Which side chains suit a carrier-type phosphopantetheine binding protein: an antibody Fv, variant by variant

The target is a phosphopantetheine binding protein from an unclassified Streptomyces, and the sequence here may be one domain of it. The binder is an antibody Fv. Nothing below was measured in a lab: the structures and the binding outcomes alike are computational predictions.

Target: MSDTPLGQVLTAASEILMREVGPEDDFFSAGGDSVAAVELVTELEKMFHTEIDLELVLTQPDFAALATVLADVSASRDR
Starting design, VH then VL: VH: EVQLVESGGGLVQPGGSLRLSCAASGFTSSSNAMTWVRQAPGKGLEWVSVIYGSGSTYYADSVKGRFTISRHNSKNTLFLQMNSLRAEDTAVYYCARFGTGRLKYVWGQGTTVTVSS VL: DIQMTQSPSSLSASVGDRVTITCRASQSVNMVLNWYQQKPGKAPKLLIFAAILLQTGAPSRFSGSGSGTDFTLTISSLQPEDFATYYCQQFTYNYPWTFGQGTKLEIK

This is the structural model for those sequences.
């Protein structure tokens, strides 16, 4: 089981978009829209135990970039 | 609730420098982007710069190399250092914070910069 | 850079009218687009984020639609307080972020 930030992002995104996505996939090219983005943020907030702004999801070029940003947010929160 | 208050505007000669400040109150430690947006007299809105919680920064082409966005997290203050000012930099400068859901997208009231001989 | 073009640049309308304002991007911005309202002498105020989502506290008569390059802001029944200038803005990871030139909505 992957508990890495990337593994968590890919699992949540694949579930929300109903298809398997990879680290270099773009949220919108993979079938995302604004409603799906809200759903993804909601799930990521549960997984990362922190408040996540929707714009953070919308402004990343791919899921790997999103995971990196979320790892930084989670680490700051824990302190 | 979050409030943003800009300061540091004024009259400056071309080629001069000015540092704008944006004091946040009610600000939480979050991943929100903080931005500067300006509006020249009688004109539309122009994005100037953004800083993310990670420290990553981006700039409009018109200000790149002359302006520097920064923040002091411990003081909840956003800055814009403006060097080599030109007449076309004359504008009201707003600071703003992105937010959705529990955090509101918030704008300050603006501070005026006038670049004139 | 991604250019954002609003249409019309200005329009006049009466209270109660249905108003539409359009915004066209020079290349796809997906749904990474906001709409703002600005009254004279005031800071802008977010109305619609991510093309279609109504900002908390914004009146329900405002709605947004579109994706890709063509976007619309609709006011279903114009109220006196809606006379303002409206801006679209893209905020994709393809910097710089850019605004449309604005649409001034005036009382007829």
């Amino acid at each position: 089981m992957s508990d890495t930030p990337l593994g968590q992002v890919l699992t949540a995104a694949s579930e929300i978009l109903m298809r398997e996505v990879g680290p270099e996939d773009d949220f919108f090219s993979a079938g995302g829209d604004s409603v799906a983005a809200v759903e993804l943020v909601t799930e990521l907030e549960k997984m990362f135990h922190t408040e996540i702004d929707l714009e953070l999801v919308l402004t990343q070029p791919d899921f790997a970039a999103l995971a990196t940003v979320l790892a930084d947010v989670s680490a700051s929160r824990d302190r | 609730e979050v409030q943003l208050v800009e300061s540091g505007g004024g009259l400056v000669q071309p080629g001069g420098s000015l540092r704008l400040s944006c004091a946040a109150s009610g600000f939480t430690s979050s991943s929100n982007a903080m931005t500067w947006v300006r509006q020249a007299p009688g004109k539309g809105l122009e994005w100037v710069s953004v800083i993310y919680g990670s420290g990553s920064t981006y700039y409009a082409d018109s200000v790149k190399g002359r302006f520097t966005i920064s923040r002091h997290n411990s003081k909840n203050t956003l800055f814009l250092q403006m060097n080599s000012l030109r007449a076309e930099d004359t504008a009201v400068y707003y600071c703003a914070r992105f937010g959705t859901g529990r955090l509101k997208y918030v704008w300050g009231q603006g501070t005026t910069v006038t670049v004139s001989s | 850079d991604i250019q954002m073009t609003q249409s019309p640049s200005s329009l006049s309308a009466s209270v109660g009218d249905r108003v539409t304002i359009t915004c066209r991007a020079s290349q796809s911005v997906n749904m990474v687009l906001n709409w703002y309202q600005q009254k004279p002498g005031k800071a802008p105020k977010l109305l619609i984020f991510a093309a279609i989502l109504l900002q908390t506290g914004a009146p329900s008569r405002f709605s947004g639609s579109g994706s890709g390059t063509d976007f619309t802001l609709t006011i279903s029944s114009l109220q006196p307080e809606d006379f303002a200038t409206y801006y679209c803005q893209q905020f994709t990871y393809n910097y710089p972020w850019t605004f449309g030139q604005g649409t001034k909505l005036e009382i007829k």

Numbering runs sequentially along each chain, and binder residues carry a VH or VL label. In the starting model, the Fv sat over a patch of helices and loops with a greasy side and an acidic side. VL covered the greasy side: N30, M31 and V32 lay against the target's F28, A50, I52 and L53 met its S34, F49 touched its L54, F91 reached its E55, L58 and T59, and Y93 covered T59, Q60 and P61. VH contributed less, with F98 against the target's E55 and R102 in a salt bridge with its E45. Each variant below was compared with the best design so far, the baseline.

The first variant combined VH A33S and VH G101R. Neither A33 nor G101 had a steady contact with the target. The modelled interface improved, so both mutations entered the baseline. S33 formed a hydrogen bond to the target's E55, and R101 took over the salt bridge with E45 from VH R102. A plausible reason is that serine offers E55 a polar partner that alanine cannot, though the two mutations were not separated.

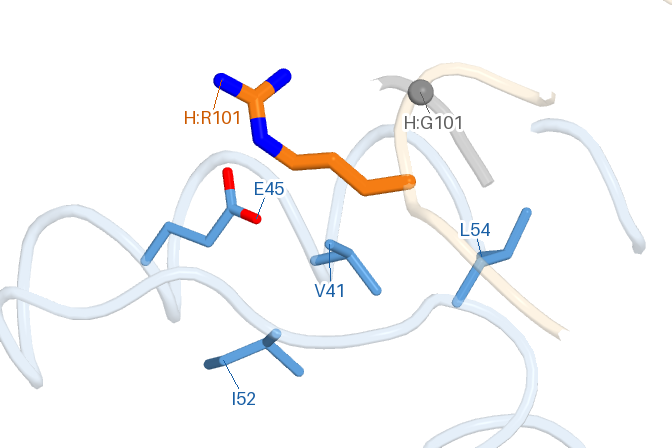
VH G101R with the target's V41, E45, I52 and L54; the old side chain is gray, the new one orange and the target blue. Dashes in these pictures mark polar contacts in a single prediction; the description keeps to bonds found in a majority of the models.

Next came VH Y52F plus VH T100S. Y52 had only grazed the target's E55, and T100 its D53. The pair was predicted to be harmless, with no real change, and the baseline stayed put. F52 lightly touched L56 and T59, S100 lightly touched E55, and the S33 hydrogen bond to E55 disappeared. That loss may have offset any gain.

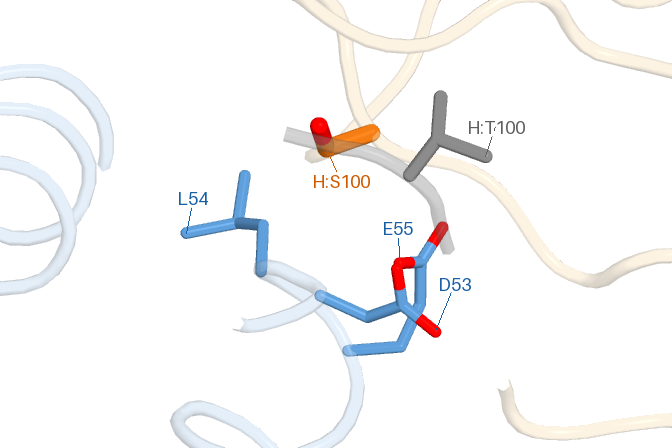
VH T100S with the target's D53, L54 and E55.

Another variant paired VH S31R with VL F91M. S31 had brushed the target's D53 and V73, while F91 lay against E55, L58 and T59. It was far less likely to bind, by the model, and was dropped. R31 ended up beside the target's R77, and M91 kept only E55. Two positive charges side by side probably did not help, but the mutations were made together.

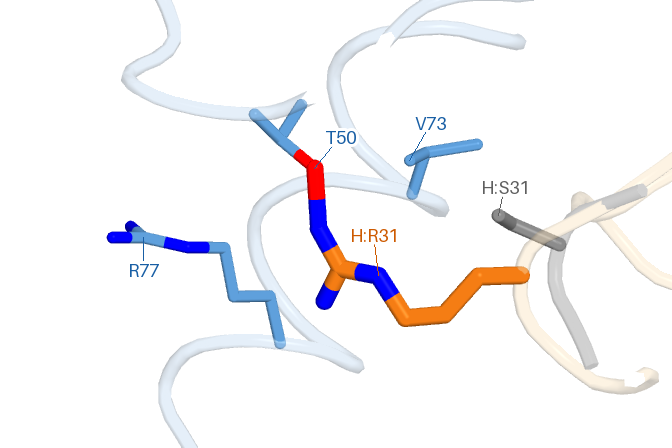
VH S31R with the target's T50, V73 and R77.

The following variant was VH M34T plus VH Y52F plus VH T100S. M34 made no steady contact with the target, and Y52 and T100 were as described above. It was predicted to boost binding, and all three mutations joined the baseline. F52 now sat firmly against the target's L56 and T59, and S100 grazed E51 and L54. Since Y52F plus T100S had changed nothing without M34T, the comparison points to M34T. T34 itself does not touch the target, so the contacts do not explain how it helps.

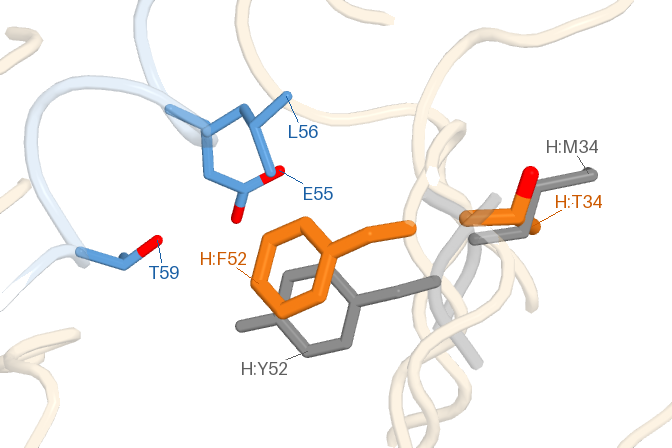
VH Y52F and VH M34T with the target's E55, L56 and T59.

VH G99L was then tried alone, at a position with no steady target contact. The modelled interface improved again, and L99 was kept. L99 did not reach the target either, but VH S31 gained contact with and a hydrogen bond to E51, and VH S100 settled against D53. The benefit looks indirect, and the contacts do not show how it arises.

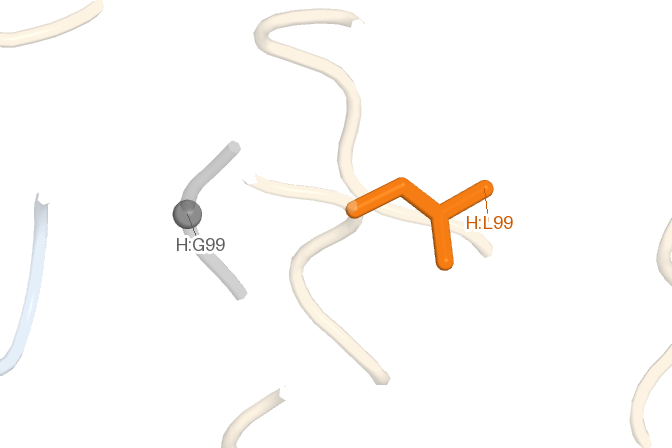
VH G99L, with the old binder laid onto the new pose; no target residue is close enough to be drawn.

VH S54L was also a single mutation, replacing a serine that skimmed the target's V73. It was predicted to be neutral, and the baseline was unchanged. L54 lay against D72 and V73, while VL M31 lost its contact with S34. Leucine suits V73 but offers nothing to the charge of D72, which may be why the extra contact brought no gain.

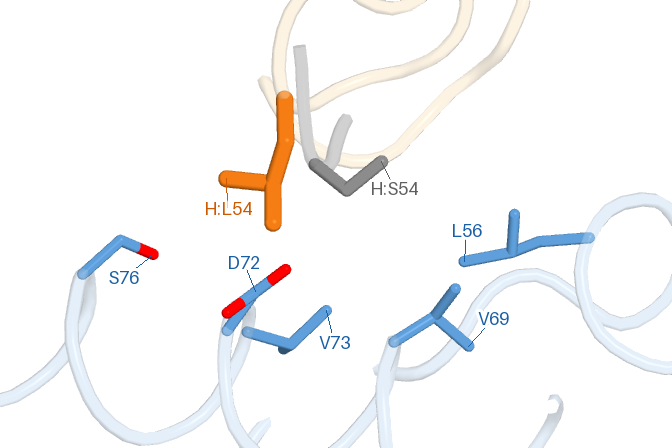
VH S54L with the target's L56, V69, D72, V73 and S76.

A light-chain variant joined VL L53I, VL T92I and VL Y93E. L53 rested on the target's S34, T92 had no steady contact, and Y93 covered P61. The modelled interface deteriorated sharply, and the variant was rejected. I53 still met S34, I92 grazed T59, and E93 touched T59 and P61, with a backbone-to-backbone hydrogen bond to T59. Swapping an aromatic ring for a charged side chain next to a proline is a likely cost, though not an isolated one.

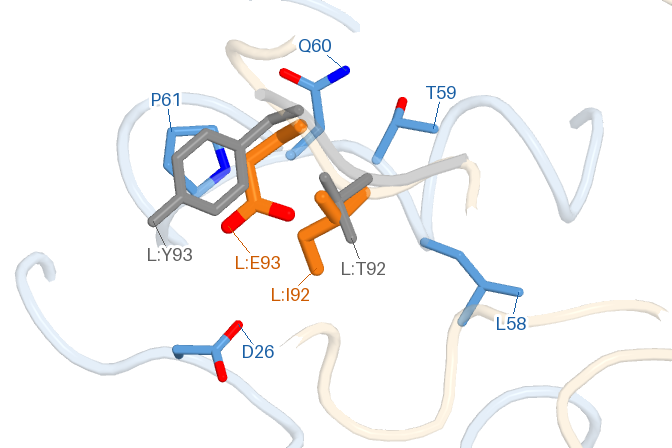
VL Y93E and VL T92I with the target's D26, L58, T59, Q60 and P61.

VH S100I was paired with VL W97Y. S100 touched the target's D53 and hydrogen-bonded to the backbone of L54; W97 lay against E55 and T59. This variant was predicted to diminish binding strongly, so the baseline held. I100 sat on L54, and Y97 formed a hydrogen bond to E55. Isoleucine cannot make the hydrogen bond that serine made, which may be part of the cost.

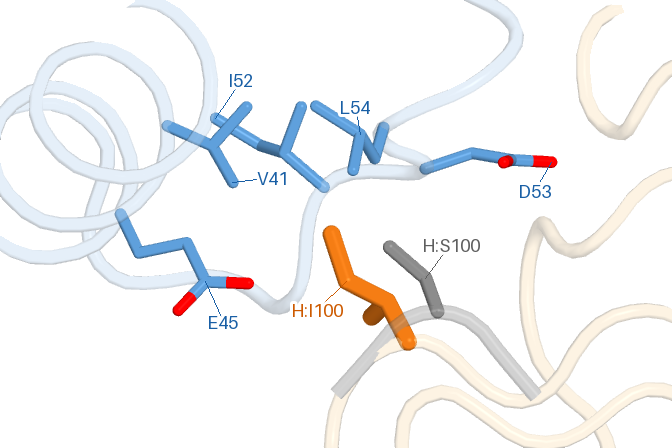
VH S100I with the target's V41, E45, I52, D53 and L54.

Then VH S29H, VL V32L and VL F91L were combined. S29 hydrogen-bonded to the target's E51, V32 met F28, and F91 lay on E55 and L58. The model rated the set far less likely to bind, and it was not kept. H29 touched E51 and L32 reached both F28 and L58, but L91 merely grazed E55 and T59. Losing the aromatic ring at 91 is one likely reason.

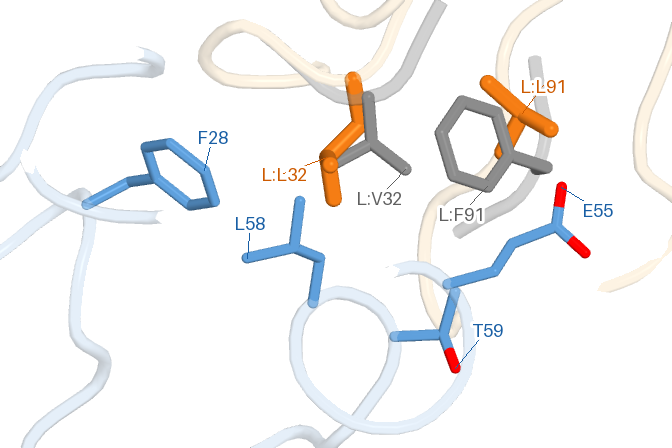
VL V32L and VL F91L with the target's F28, E55, L58 and T59.

VH S29K, VH S31G and VL F91V came next. S29 and S31 both hydrogen-bonded to the target's E51, and F91 lay on E55 and L58. The result was predicted to be very harmful, and the baseline stood. K29 lay against E51, G31 only brushed E51 and D53, and V91 just reached T59. Valine is much smaller than phenylalanine and probably fills that spot poorly.

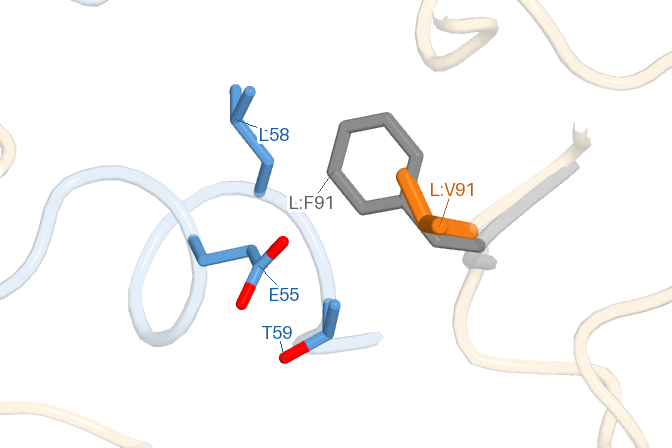
VL F91V with the target's E55, L58 and T59.

Another triple was VH S33A, VL A50L and VL I52R. S33 made a backbone hydrogen bond to the target's D53 and another hydrogen bond to E55; A50 made a backbone hydrogen bond to S34, and I52 touched S34. The modelled interface became much worse, and the triple was discarded. A33 lost the bond to E55, L50 kept its backbone bond and added contact with S34 and L58, and R52 only skimmed S34. Alanine's lack of a polar group explains the lost bond, but not necessarily the whole drop.

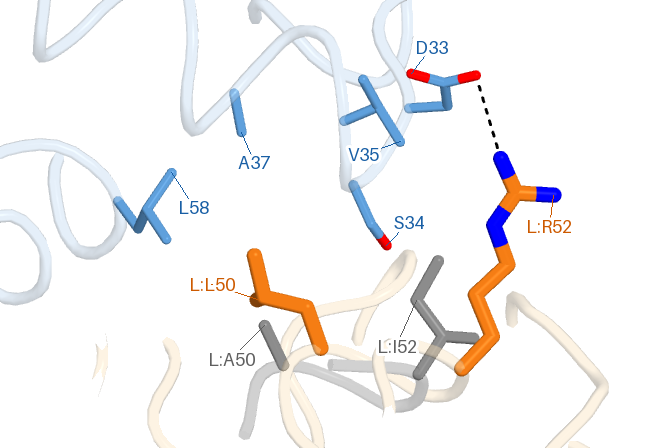
VL A50L and VL I52R with the target's D33, S34, V35, A37 and L58.

VH S31I plus VH F52Y changed a serine bound to the target's E51 and a phenylalanine resting on E55 and L56. The pair was less likely to bind, by the model, and was set aside. I31 touched E51 and D53, while Y52 kept L56 and gained a hydrogen bond to T59. A greasy isoleucine probably suits these acidic residues less well than serine.

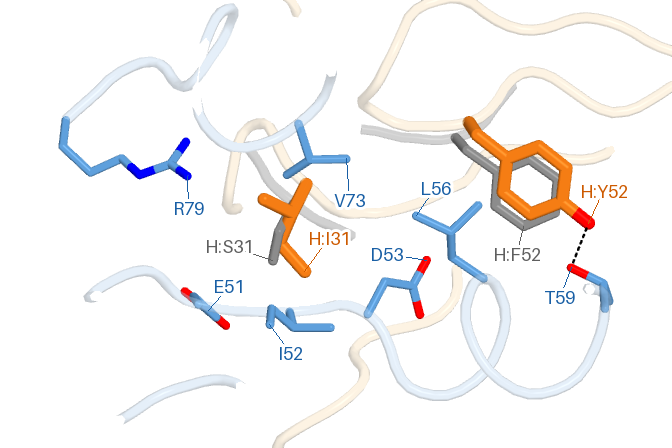
VH S31I and VH F52Y with the target's E51, I52, D53, L56, T59, V73 and R79.

VH S29D, VH N32Q and VL F91L were tried together. S29 hydrogen-bonded to the target's E51, N32 grazed E51 and D53, and F91 lay on E55 and L58. Binding was predicted to diminish severely, and the baseline did not move. D29 sat near E51, Q32 touched no more than N32 had, and L91 again only grazed E55 and T59. Two negative charges close together likely repel.

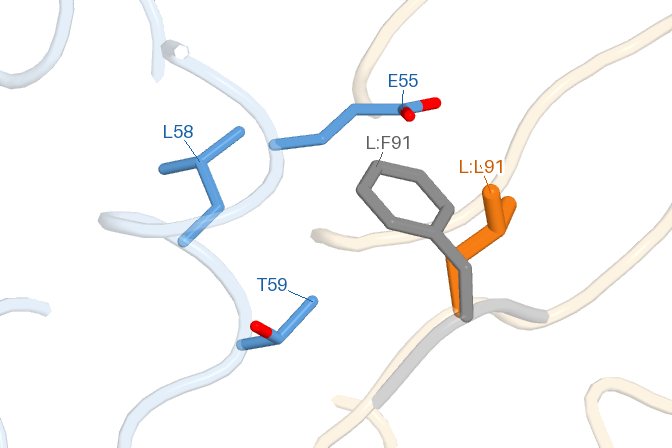
VL F91L with the target's E55, L58 and T59.

The next set was VH S100L, VH L103I and VL N30D. S100 touched the target's D53 and hydrogen-bonded to the backbone of L54, L103 skimmed L54, and N30 lay on F28. It was predicted to be badly harmful and went no further. L100 rested on V41 and L54, I103 had no steady contact, and D30 stayed on F28 but close to D26. That pairing of like charges is a probable penalty, alongside the lost serine bond.

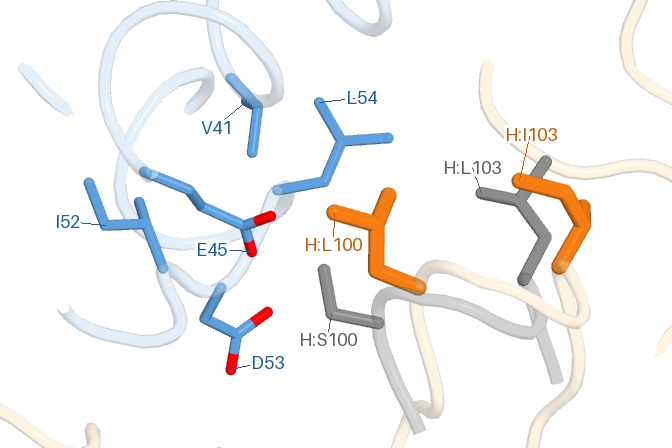
VH S100L and VH L103I with the target's V41, E45, I52, D53 and L54.

VH R101Y, VH Y105K and VL F49M followed. R101 held the salt bridge with the target's E45 and touched E51, Y105 hydrogen-bonded to E55, and F49 lay on L54 and L58. Predicted binding was essentially unchanged, so the baseline remained. Y101 only grazed E51, K105 formed a salt bridge with E55, and M49 met L54 and E55. The new charge pair may have made up for the old one.

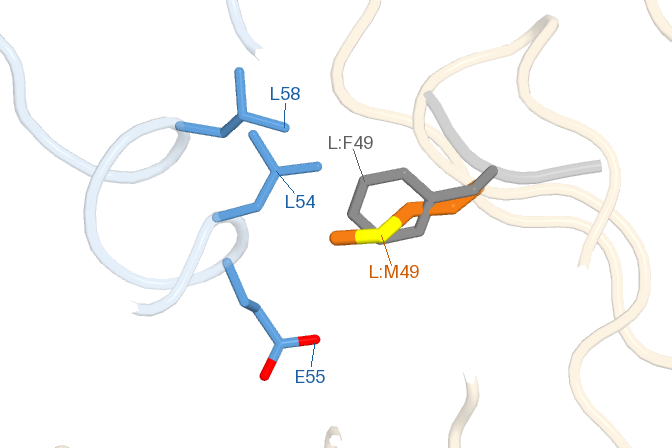
VL F49M with the target's L54, E55 and L58.

VH F52Y plus VL F91E altered two aromatic residues, F52 on the target's E55 and L56 and F91 on E55 and L58. The modelled interface collapsed, and the variant was turned down. Neither new side chain could be placed reliably, so their contacts are unknown. A negative glutamate is a poor match for a site beside E55, which may account for some of the loss.

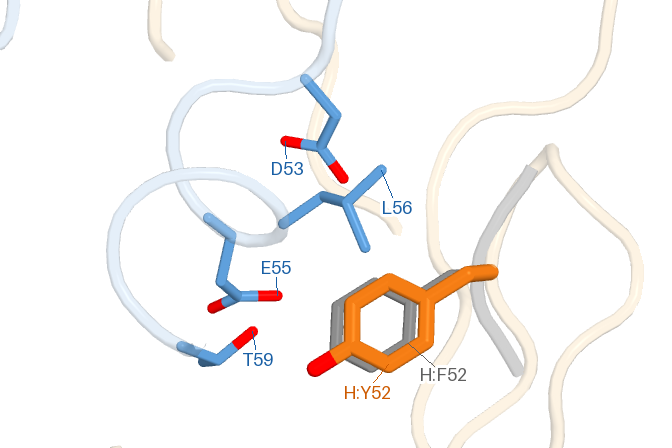
VH F52Y, with the variant laid onto the earlier design's pose and the target's D53, E55, L56 and T59.

VH S29G, VH S31G and VH L103V were combined as well. Both serines hydrogen-bonded to the target's E51, and L103 skimmed L54. The set was predicted to be harmful, though not drastically so, and was left out. G29 barely met E51, G31 brushed D53, and V103 sat against L54. Glycine has no side chain to replace the serine hydrogen bonds, a likely reason for the decline.

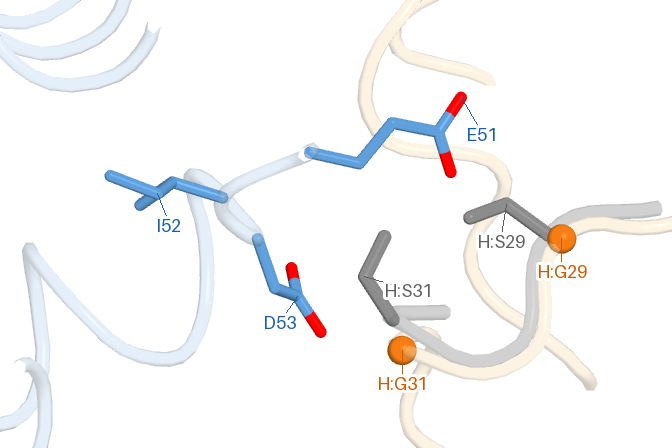
VH S31G and VH S29G with the target's E51, I52 and D53.

The overall best is therefore the baseline set by G99L, which carries VH A33S, M34T, Y52F, G99L, T100S and G101R. It is predicted to bind far better than the starting design.

Final design, VH then VL: VH: EVQLVESGGGLVQPGGSLRLSCAASGFTSSSNSTTWVRQAPGKGLEWVSVIFGSGSTYYADSVKGRFTISRHNSKNTLFLQMNSLRAEDTAVYYCARFLSRRLKYVWGQGTTVTVSS VL: DIQMTQSPSSLSASVGDRVTITCRASQSVNMVLNWYQQKPGKAPKLLIFAAILLQTGAPSRFSGSGSGTDFTLTISSLQPEDFATYYCQQFTYNYPWTFGQGTKLEIK

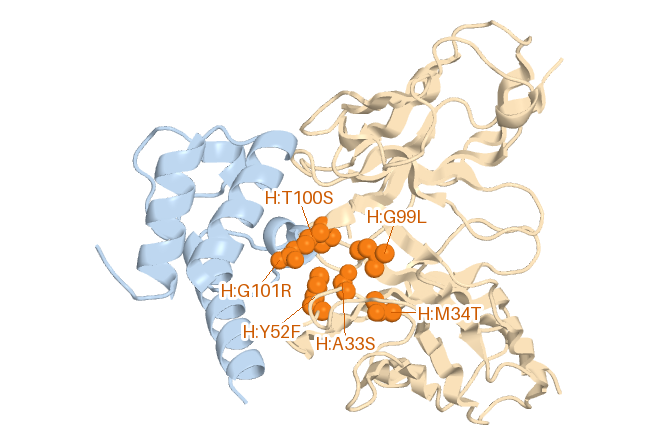
The whole final complex, target pale blue and binder pale orange, with the side chains that differ from the start as orange spheres.

What does this target want from a binder? On its acidic side, around E45, E51, D53 and E55, the predictions favor small polar residues at VH 29, 31, 33 and 100. Replacements there appeared only in losing combinations, so the cost of each alone is uncertain. A positive charge at VH 101 suits E45, yet tyrosine was tolerated when lysine at VH 105 paired with E55. On the greasy side, the predictions favor keeping an aromatic residue at VL 91, against E55 and L58: methionine, leucine, valine and glutamate all appeared in strongly losing variants, though never alone. Phenylalanine at VH 52, against E55 and L56, is also favored, with less certainty. VL 30 to 32 cover F28, and VL 50, 52 and 53 meet S34, where small or greasy residues are the safer choice. VL 49 needs a greasy side chain over L54, and methionine seemed acceptable. An aromatic residue at VL 93 suits P61. Added negative charge facing the acidic residues is best avoided, as is greasy bulk at VH 100. Finally, M34T and G99L suggest that residues that never touch the target can still matter.